Designing a minibinder against an M48 family metalloprotease

The surface our binder covered was mostly helical: a stretch of leucines, alanines and valines, with a tyrosine, a tryptophan and some glutamates and arginines. It belonged to our target, an M48 family metalloprotease from Rhodobacterales. Every structure and binding effect here was computed, and none was measured at the bench.

The target was: MLKLAPILAAVLYGIAYYMFSAWRTRQQLDQRSAELADAQLTRVLEPMAEALEVPRIPVYLYEIEPVNGLAAPDGRIFLTRGFYNRFRQGDVSAEELASVVAHELGHVALGHSRRRMIDFSGQNAIRVASAMVLSRIIPGFGPAIANLLTGMLAARLSRQDEYEADAYAAALLTRAGIGTEPQKALFRKLEALTQGGTPAPAWFLSHPKTAERIAAIETLERRWQPQAR

The starting binder, 82 residues long, was: MSEKEFFKEVLDLIFDGDFDEAVDRFLEYAREKGDKLIVQIDLLRYFEDYVSEHPSEDSEEKYEKMKEFRYKVAFRILGLAQ

Computed backbone of the complex, before any changes:
């Protein structure tokens, strides 16, 4: 019975973490965000809203410096202040920023945010359980090994979701008349930043290599084009 | 009919594997509501509440069928094959 206590504690921690994950994420987003009012972005998002048959696509500005976009479990789409500033400085276009919004809409429409929360909670339970077991064998190394294993698992579990969100974004941008070139151009810009030593956004680091993402998009484009006569 | 009654009918079609009819009826309803994305989110919430309130040995199969339905709806709205 006492030998099972660490495993039971890890399971209870994972359940508790899962139950509060959505609540905690919502609290952080509500405290540090407001709806973005930008005429250029609104104009680019209008044809996307028409393609989705929604009245509009509200985008929220989250007040942090790192360049990022995210989809909340409640369906809200966020861009960080840092990402918006790059747009205002001319480093990214309105169409490139809209491609991030399209990608995050893919996560909302395909239900990835709820699956990602479940997977994240399970990964934390595995991390805690692994650290407890390994600390009995190799004192001081358990947490480091558990973090490595958890990180490898998280990367594997999210890869399919990111390809699916890329496909959704490509379809949406194509239907909206924007096309996929801004999506591909943004991937190249983000890759160049990481090669120059600048930290990449978290959602970009969880993605497959840029060339593989672009190739997947181009495969979809060939499928959507009419056959030549 | 009420939204809950309609969602239950859609779930019954999904669980029976009648995906084409489920998608057609859902999209007609979502068009009438004027926001297809919000209606997709609302159906997902209804599904999760339903499975939580009616646990069964086939819950995993229901999640897989719901996943197939969501992807069909998402790409049907965009009018492009995945």
């Amino acid at each position: 019975m006492l030998k099972l206590a660490p495993i039971l504690a890890a399971v209870l921690y994972g359940i508790a973490y899962y139950m509060f994950s959505a609540w905690r994420t919502r609290q952080q987003l509500d405290q540090r965000s407001a709806e973005l009012a930008d005429a250029q972005l609104t104009r680019v998002l209008e044809p996307m809203a028409e393609a989705l048959e929604v009245p509009r696509i509200p985008v929220y500005l989250y007040e942090i410096e790192p360049v990022n976009g995210l989809a909340a479990p409640d369906g809200r789409i966020f861009l960080t202040r840092g990402f918006y500033n790059r747009f205002r400085q001319g480093d990214v276009s309105a169409e490139e920023l809209a491609s991030v919004v399209a990608h995050e809409l893919g996560h909302v429409a395909l239900g990835h945010s709820r699956r990602r929360m479940i997977d994240f909670s399970g990964q934390n339970a595995i991390r805690v359980a692994s650290a407890m077991v390994l600390s009995r064998i190799i004192p001081g190394f358990g947490p480091a090994i558990a973090n490595l294993l958890t990180g490898m698992l998280a990367a594997r579990l999210s890869r399919q979701d990111e390809y699916e969100a890329d496909a959704y974004a490509a379809a949406l941008l194509t239907r909206a008349g924007i096309g996929t070139e801004p999506q591909k151009a943004l991937f190249r810009k983000l890759e160049a930043l990481t090669q120059g030593g600048t930290p990449a956004p978290a959602w970009f680091l969880s993605h497959p290599k840029t060339a593989e993402r672009i190739a997947a998009i181009e495969t979809l484009e060939r499928r959507w084009q009419p056959q030549a006569r | 009919m009420s939204e809950k009654e309609f969602f239950k009918e859609v779930l019954d079609l999904i669980f029976d594997g009648d995906f084409d009819e489920a998608v057609d009826r859902f999209l007609e309803y979502a068009r009438e509501k004027g926001d297809k994305l919000i209606v997709q989110i609302d159906l997902l919430r209804y599904f999760e509440d339903y499975v939580s309130e009616h646990p069964s040995e086939d819950s995993e199969e229901k999640y897989e069928k719901m996943k197939e339905f969501r992807y069909k709806v998402a790409f049907r709205i965009l009018g492009l094959a995945q």

The binder met this surface mainly through its third and fourth helices. Each variant was compared with the best design so far, which I'll call the reference. Edited residues always belonged to the binder, and the partners they touched to the target.

1. We began with valine in place of Ile41, which touched Val108 from helix 3, and methionine in place of Phe75, which covered Ala167 and Ala171 from helix 4. The prediction flagged a possible affinity loss. No reliable bound pose emerged. Both edits may have thinned the hydrophobic packing, though neither was tested alone.

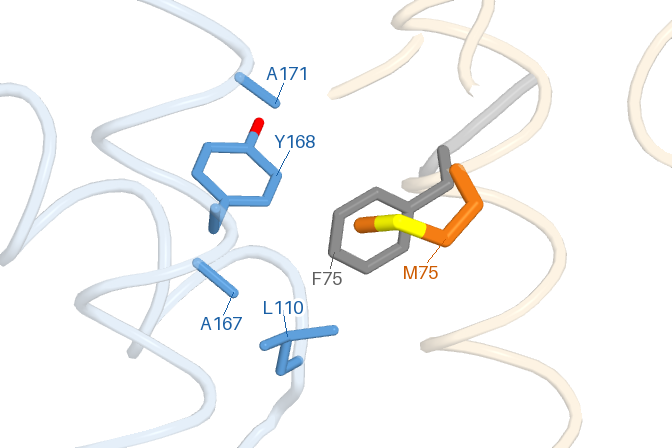
Methionine (orange) in place of the binder's Phe75 (gray), with target Leu110, Ala167, Tyr168 and Ala171 (blue). Dashes in these pictures mark polar contacts in a single prediction; a bond that most other predictions lack is treated as absent in the text.

2. Next came glutamate in place of Asp35, a loop residue against Val54 and Pro55, and valine in place of Leu78, which nestled among Tyr168, Ala171 and Leu172 from helix 4. In predicted binding, the advantage went to the reference. The variant could not be placed with confidence; perhaps valine was too short to fill the leucine's space.

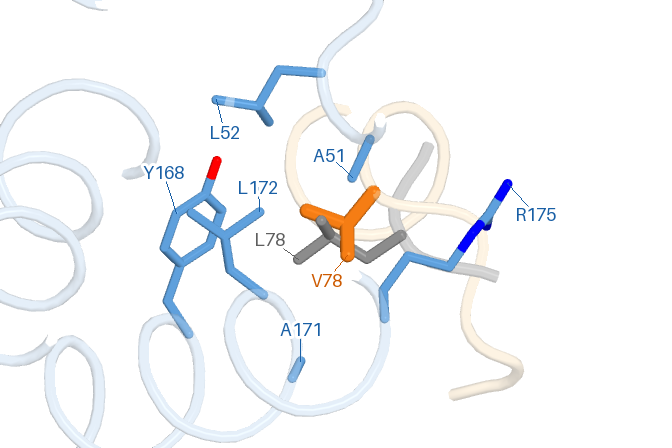
Valine in place of Leu78, near target Tyr168, Ala171, Leu172 and Arg175.

3. On helix 3 we had isoleucine in place of Lys36 and tryptophan in place of Glu48. The old residues formed salt bridges with Glu53 and Arg114, respectively. Against the target, these edits made for a better predicted binder, which became the reference. The new side chains lay against the same partners without the bridges. Nonpolar contact with the carbon stems of charged residues may have helped, but neither edit could be credited separately.

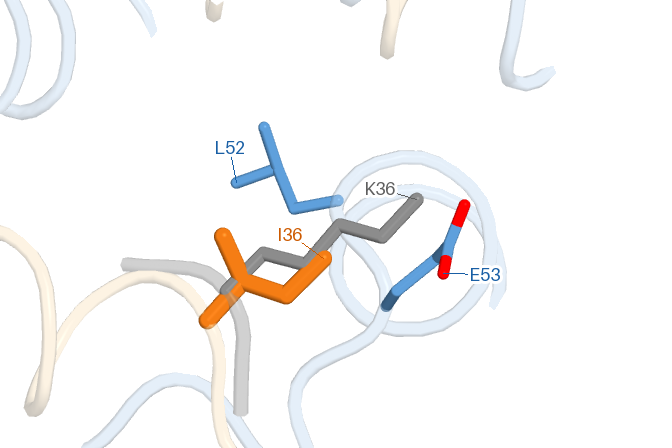
Isoleucine in place of Lys36, beside target Leu52 and Glu53.

4. This variant had valine in place of Lys67, which paired with Glu164 from helix 4 while lying near the like-charged Arg115. It also had arginine in place of Leu80, a tail residue touching Ala171, Thr174 and Trp224. Against the reference, it lost heavily on predicted affinity. Its pose was uncertain. Plausibly, removing a salt bridge and bringing charge to a largely nonpolar patch outweighed any relief from repulsion.

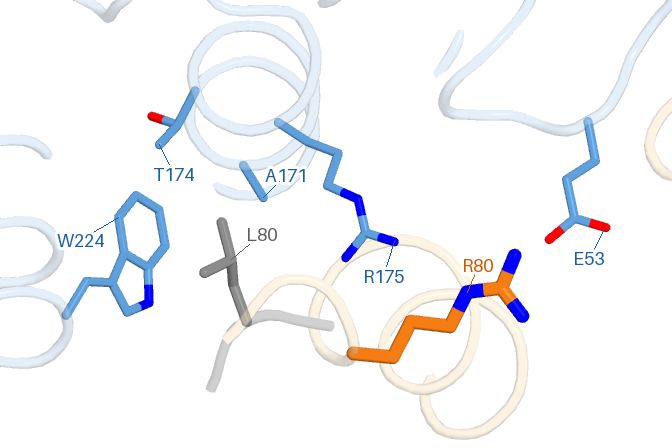
Arginine in place of Leu80, overlaid on the earlier pose near target Ala171, Thr174 and Trp224.

5. Then came glycine in place of Arg45, which grazed Asp74 from helix 3, and histidine in place of Leu78, beside Tyr168, Ala171 and Leu172. With these edits, modelled binding went sharply down. There was no dependable pose to inspect, but glycine tends to loosen helices, and polar histidine probably suited the leucine's surroundings poorly.

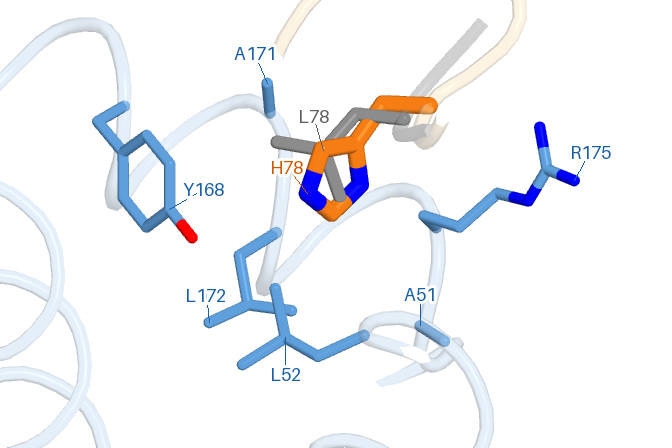
Histidine in place of Leu78, overlaid on the earlier pose near target Tyr168, Ala171 and Leu172.

6. Here we had leucine in place of Ala74, which faced Tyr168 from helix 4, and serine in place of the terminal Gln82, whose backbone hydrogen-bonded to Arg223. The computation flagged a possible large loss of affinity. No convincing complex formed. I suspect leucine crowded a spot where a methyl group fitted.

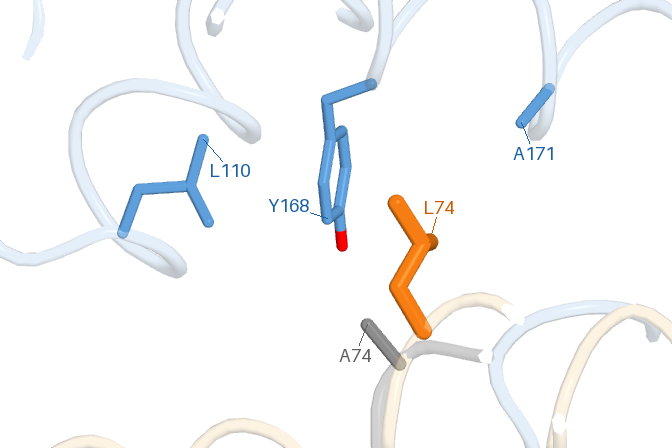
Leucine in place of Ala74, facing target Leu110, Tyr168 and Ala171.

7. The next edits were valine in place of Arg31, the helix 2 salt-bridge partner of Glu53, and methionine in place of Leu37, which rested on Val108 and Ala109 from helix 3. Head to head, the reference had a wide advantage in predicted binding. The new contacts were unresolved, although the lost charge pair was one plausible cost.

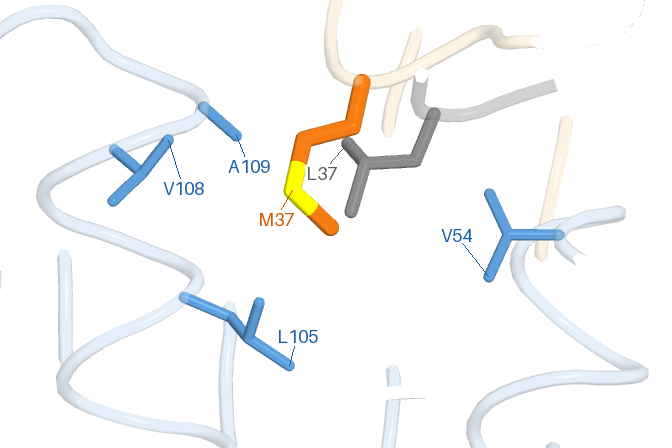
Methionine in place of Leu37, among target Val54, Leu105, Val108 and Ala109.

8. We then had methionine in place of Leu44, which brushed Gly111 from helix 3, and tyrosine in place of Leu78, against Tyr168, Ala171 and Leu172. For this target, that made a far worse binder in the prediction. No pose was trustworthy. Tyrosine may have been too bulky for the leucine's niche.

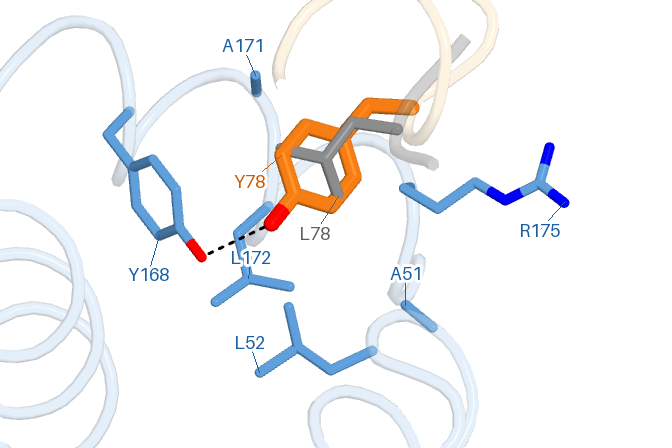
Tyrosine in place of Leu78, near target Leu52, Tyr168, Ala171 and Leu172.

9. Another variant carried leucine in place of Arg31, the partner of Glu53, and valine in place of Ile77, which touched Leu52 from helix 4. It lost to the reference by a wide margin on computed affinity. Its placement was unclear. Removing the arginine's charge may again have mattered, as may shortening the isoleucine.

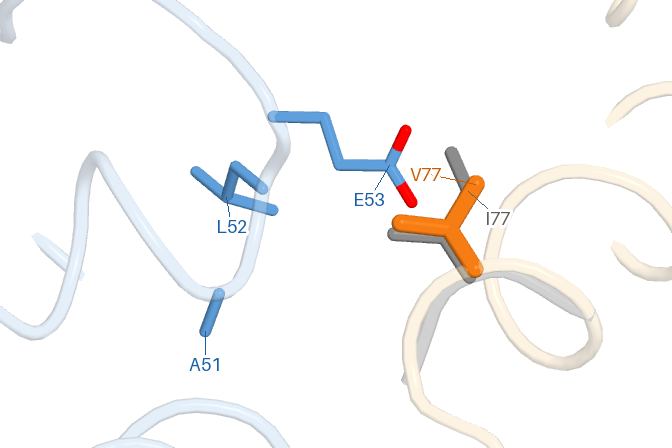
Valine in place of Ile77, overlaid on the earlier pose beside target Ala51, Leu52 and Glu53.

10. Now came asparagine in place of Arg45, which only skimmed Asp74, and the original glutamate in place of Trp48, which lay on Arg114. With these edits, predicted binding went up, and this became the reference. Asn45 hydrogen-bonded to the target's Arg114, while Glu48 still leaned on that arginine. The new bond was a likely contributor, and the tryptophan appeared dispensable.

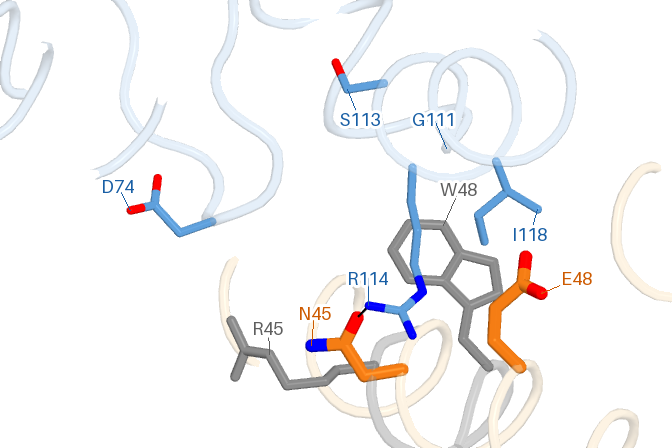
Glutamate in place of Trp48 and asparagine in place of Arg45, near target Asp74 and Arg114.

11. Next we had phenylalanine in place of both Leu37, which touched Val108 and Ala109, and Leu80, which touched Ala171, Thr174 and Trp224. The prediction flagged a possible affinity gain, and both edits were carried forward. Phe37 reached across Leu52, Val54, Leu105 and Ala109, while Phe80 kept the leucine's partners. The binder's Ile41 and Arg70 also engaged Ala109, and Asn45 settled against Arg114, though Asp35 and Glu48 lost their packing. Fuller coverage of nonpolar surface probably helped, but the rings were not tested separately.

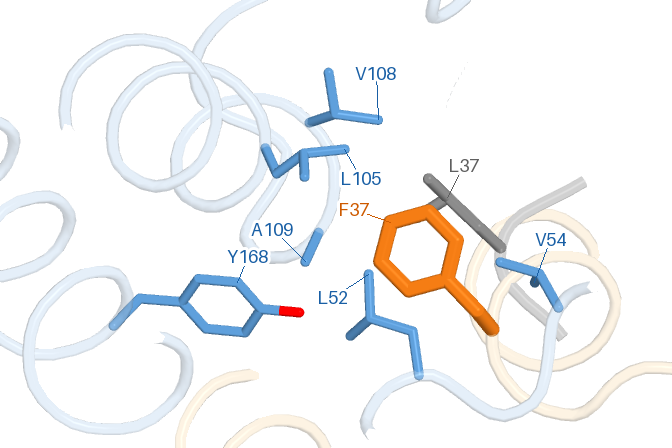
Phenylalanine in place of Leu37, among target Leu52, Val54, Leu105 and Ala109.

12. This variant put lysine in place of Arg31, still paired with Glu53, and alanine in place of Asn45, which lay against Arg114. The advantage in modelled binding went strongly to the reference. No firm pose resulted. Alanine lacked the amide that had met Arg114, and lysine, though positive, may not have reproduced arginine's geometry.

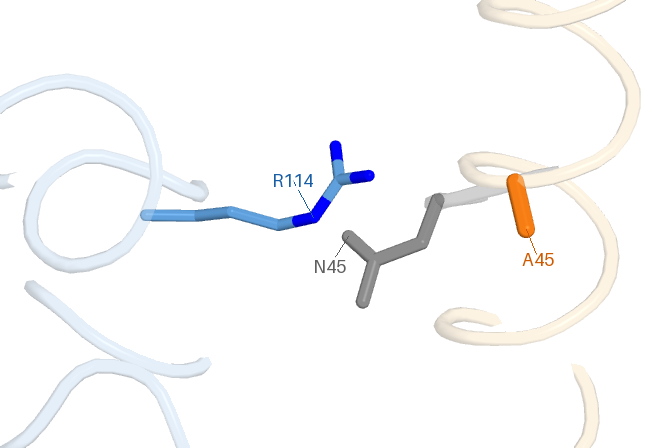
Alanine in place of Asn45, overlaid on the earlier pose beside target Arg114.

13. On helix 3 came methionine in place of Ile36, which rested on Glu53, and lysine in place of Gln40, which grazed Ala109. Against the target, these made for a worse predicted binder. Both new residues only brushed Glu53, the binder's Arg31 lost its bridge to that glutamate, and Phe37 left Leu105. Loosening around the target's Glu53 seemed the likely cost.

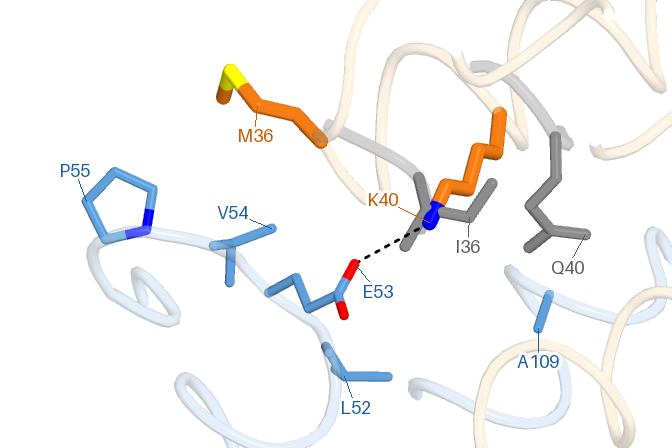
Methionine in place of Ile36 and lysine in place of Gln40, near target Glu53, Pro55 and Ala109.

14. We then saw alanine in place of Asp35, lightly touching Glu53 and Pro55, and glutamate in place of Gln40, lightly touching Ala109. Against the reference, the variant lost badly on expected affinity. Neither new residue held a lasting contact, and the binder's Phe37, Ile41 and Asn45 slipped off Leu105, Ala109 and Arg114, respectively. Despite some new contacts from helix 4, these peripheral edits may have unsettled their neighbours.

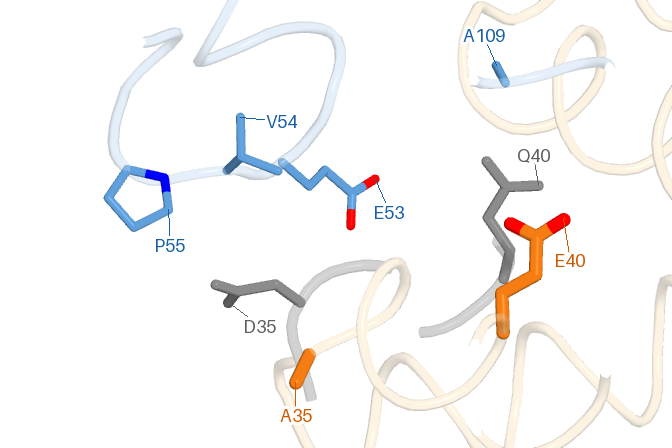
Alanine in place of Asp35 and glutamate in place of Gln40, near target Glu53, Pro55 and Ala109.

15. Here the edits were leucine in place of Asp49, salt-bridged to Arg114 from helix 3, and arginine in place of Lys67, by now just grazing Arg115. With them, computed binding fell steeply. Leu49 found no stable partner, and the binder's Ile41 and Asn45 came off Ala109 and Arg114. Arg67 bridged to Glu164 but sat near the positive Arg115. Losing the hold on Arg114 may have outweighed the new bridge.

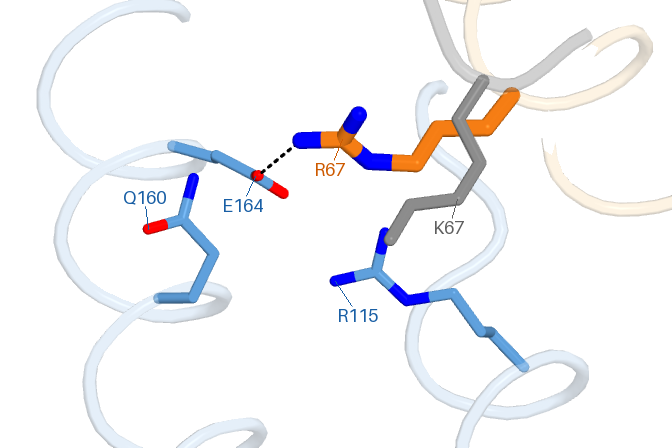
Arginine in place of Lys67, near target Arg115, Gln160 and Glu164.

16. Another variant had tryptophan in place of both Asp49, the partner of Arg114, and Tyr71, which lay on Leu110 and Glu164 from helix 4. The prediction flagged a possible large drop in affinity. Trp71 kept those neighbours, but Trp49 made no persistent contact, the pose shifted, and the binder's Ile41 and Arg70 let go of Ala109. The missing aspartate was again a suspect, as was the larger ring at position 71.

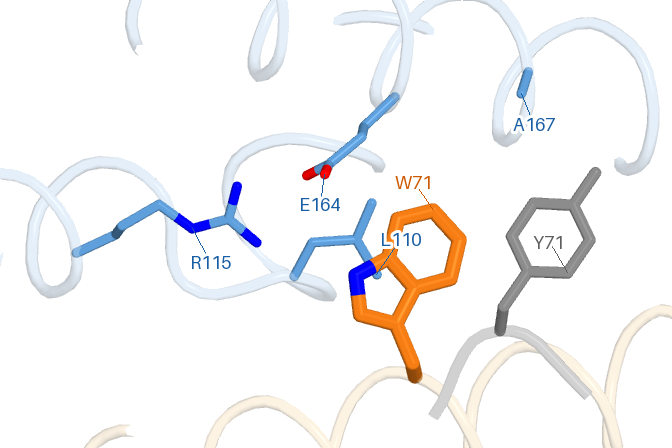
Tryptophan in place of Tyr71, among target Leu110, Arg115, Glu164 and Ala167.

17. On helix 4 came aspartate in place of Tyr63, which hydrogen-bonded to Arg115, and isoleucine in place of Leu78, against Tyr168, Ala171 and Leu172. In predicted binding, the reference held a large advantage. Asp63 had no consistent partner, and Ile78 retained only Ala171. The bridge to the target's Arg114 passed from Asp49 to Glu48. Aspartate was probably too short, and isoleucine's branching may have fitted poorly.

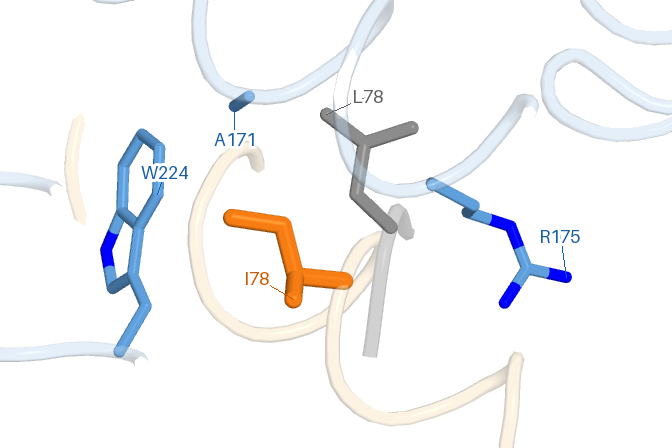
Isoleucine in place of Leu78, with the old binder overlaid on the new pose near target Ala171, Arg175 and Trp224.

The best design overall was variant 11, predicted to bind far better than the start, with a confidently modelled interface. It carried isoleucine in place of Lys36, asparagine in place of Arg45, and phenylalanine in place of both Leu37 and Leu80.

Its sequence was: MSEKEFFKEVLDLIFDGDFDEAVDRFLEYAREKGDIFIVQIDLLNYFEDYVSEHPSEDSEEKYEKMKEFRYKVAFRILGFAQ

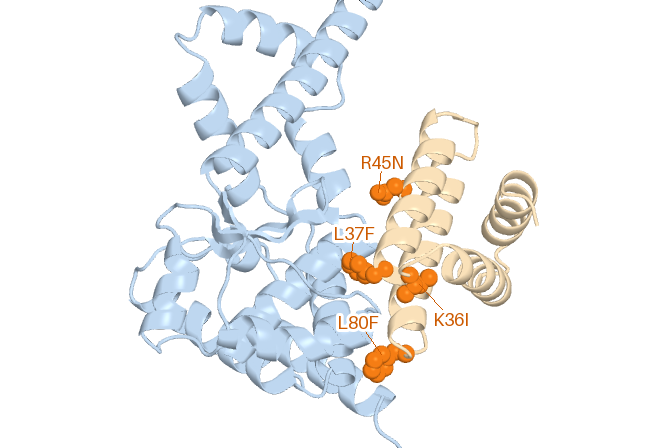
The final complex, with the target pale blue, the binder pale orange and side chains differing from the start as orange spheres.

So what did this target want? The predictions favored a hydrophobic centre: the binder's Phe37 and Ile41 around the target's Ala109, and a small Ala74, aromatic Phe75, Leu78 and aromatic Phe80 along the target's Tyr168, Ala171 and Trp224. The binder's Arg70 and Tyr71 covered the target's Leu110. Around that centre, they favored partners for the target's charges: Arg31 and nonpolar Ile36 for Glu53, Asn45 and acidic Asp49 for Arg114, and hydrogen-bonding Tyr63 for Arg115.

Because the edits came in pairs, advice on any single position remained an inference. Still, every variant that replaced the binder's Leu78, Arg31 or Asp49 was predicted to bind less well. The predictions also leaned against bulk at position 74, charge at 80 or 40, and smaller side chains in the hydrophobic centre.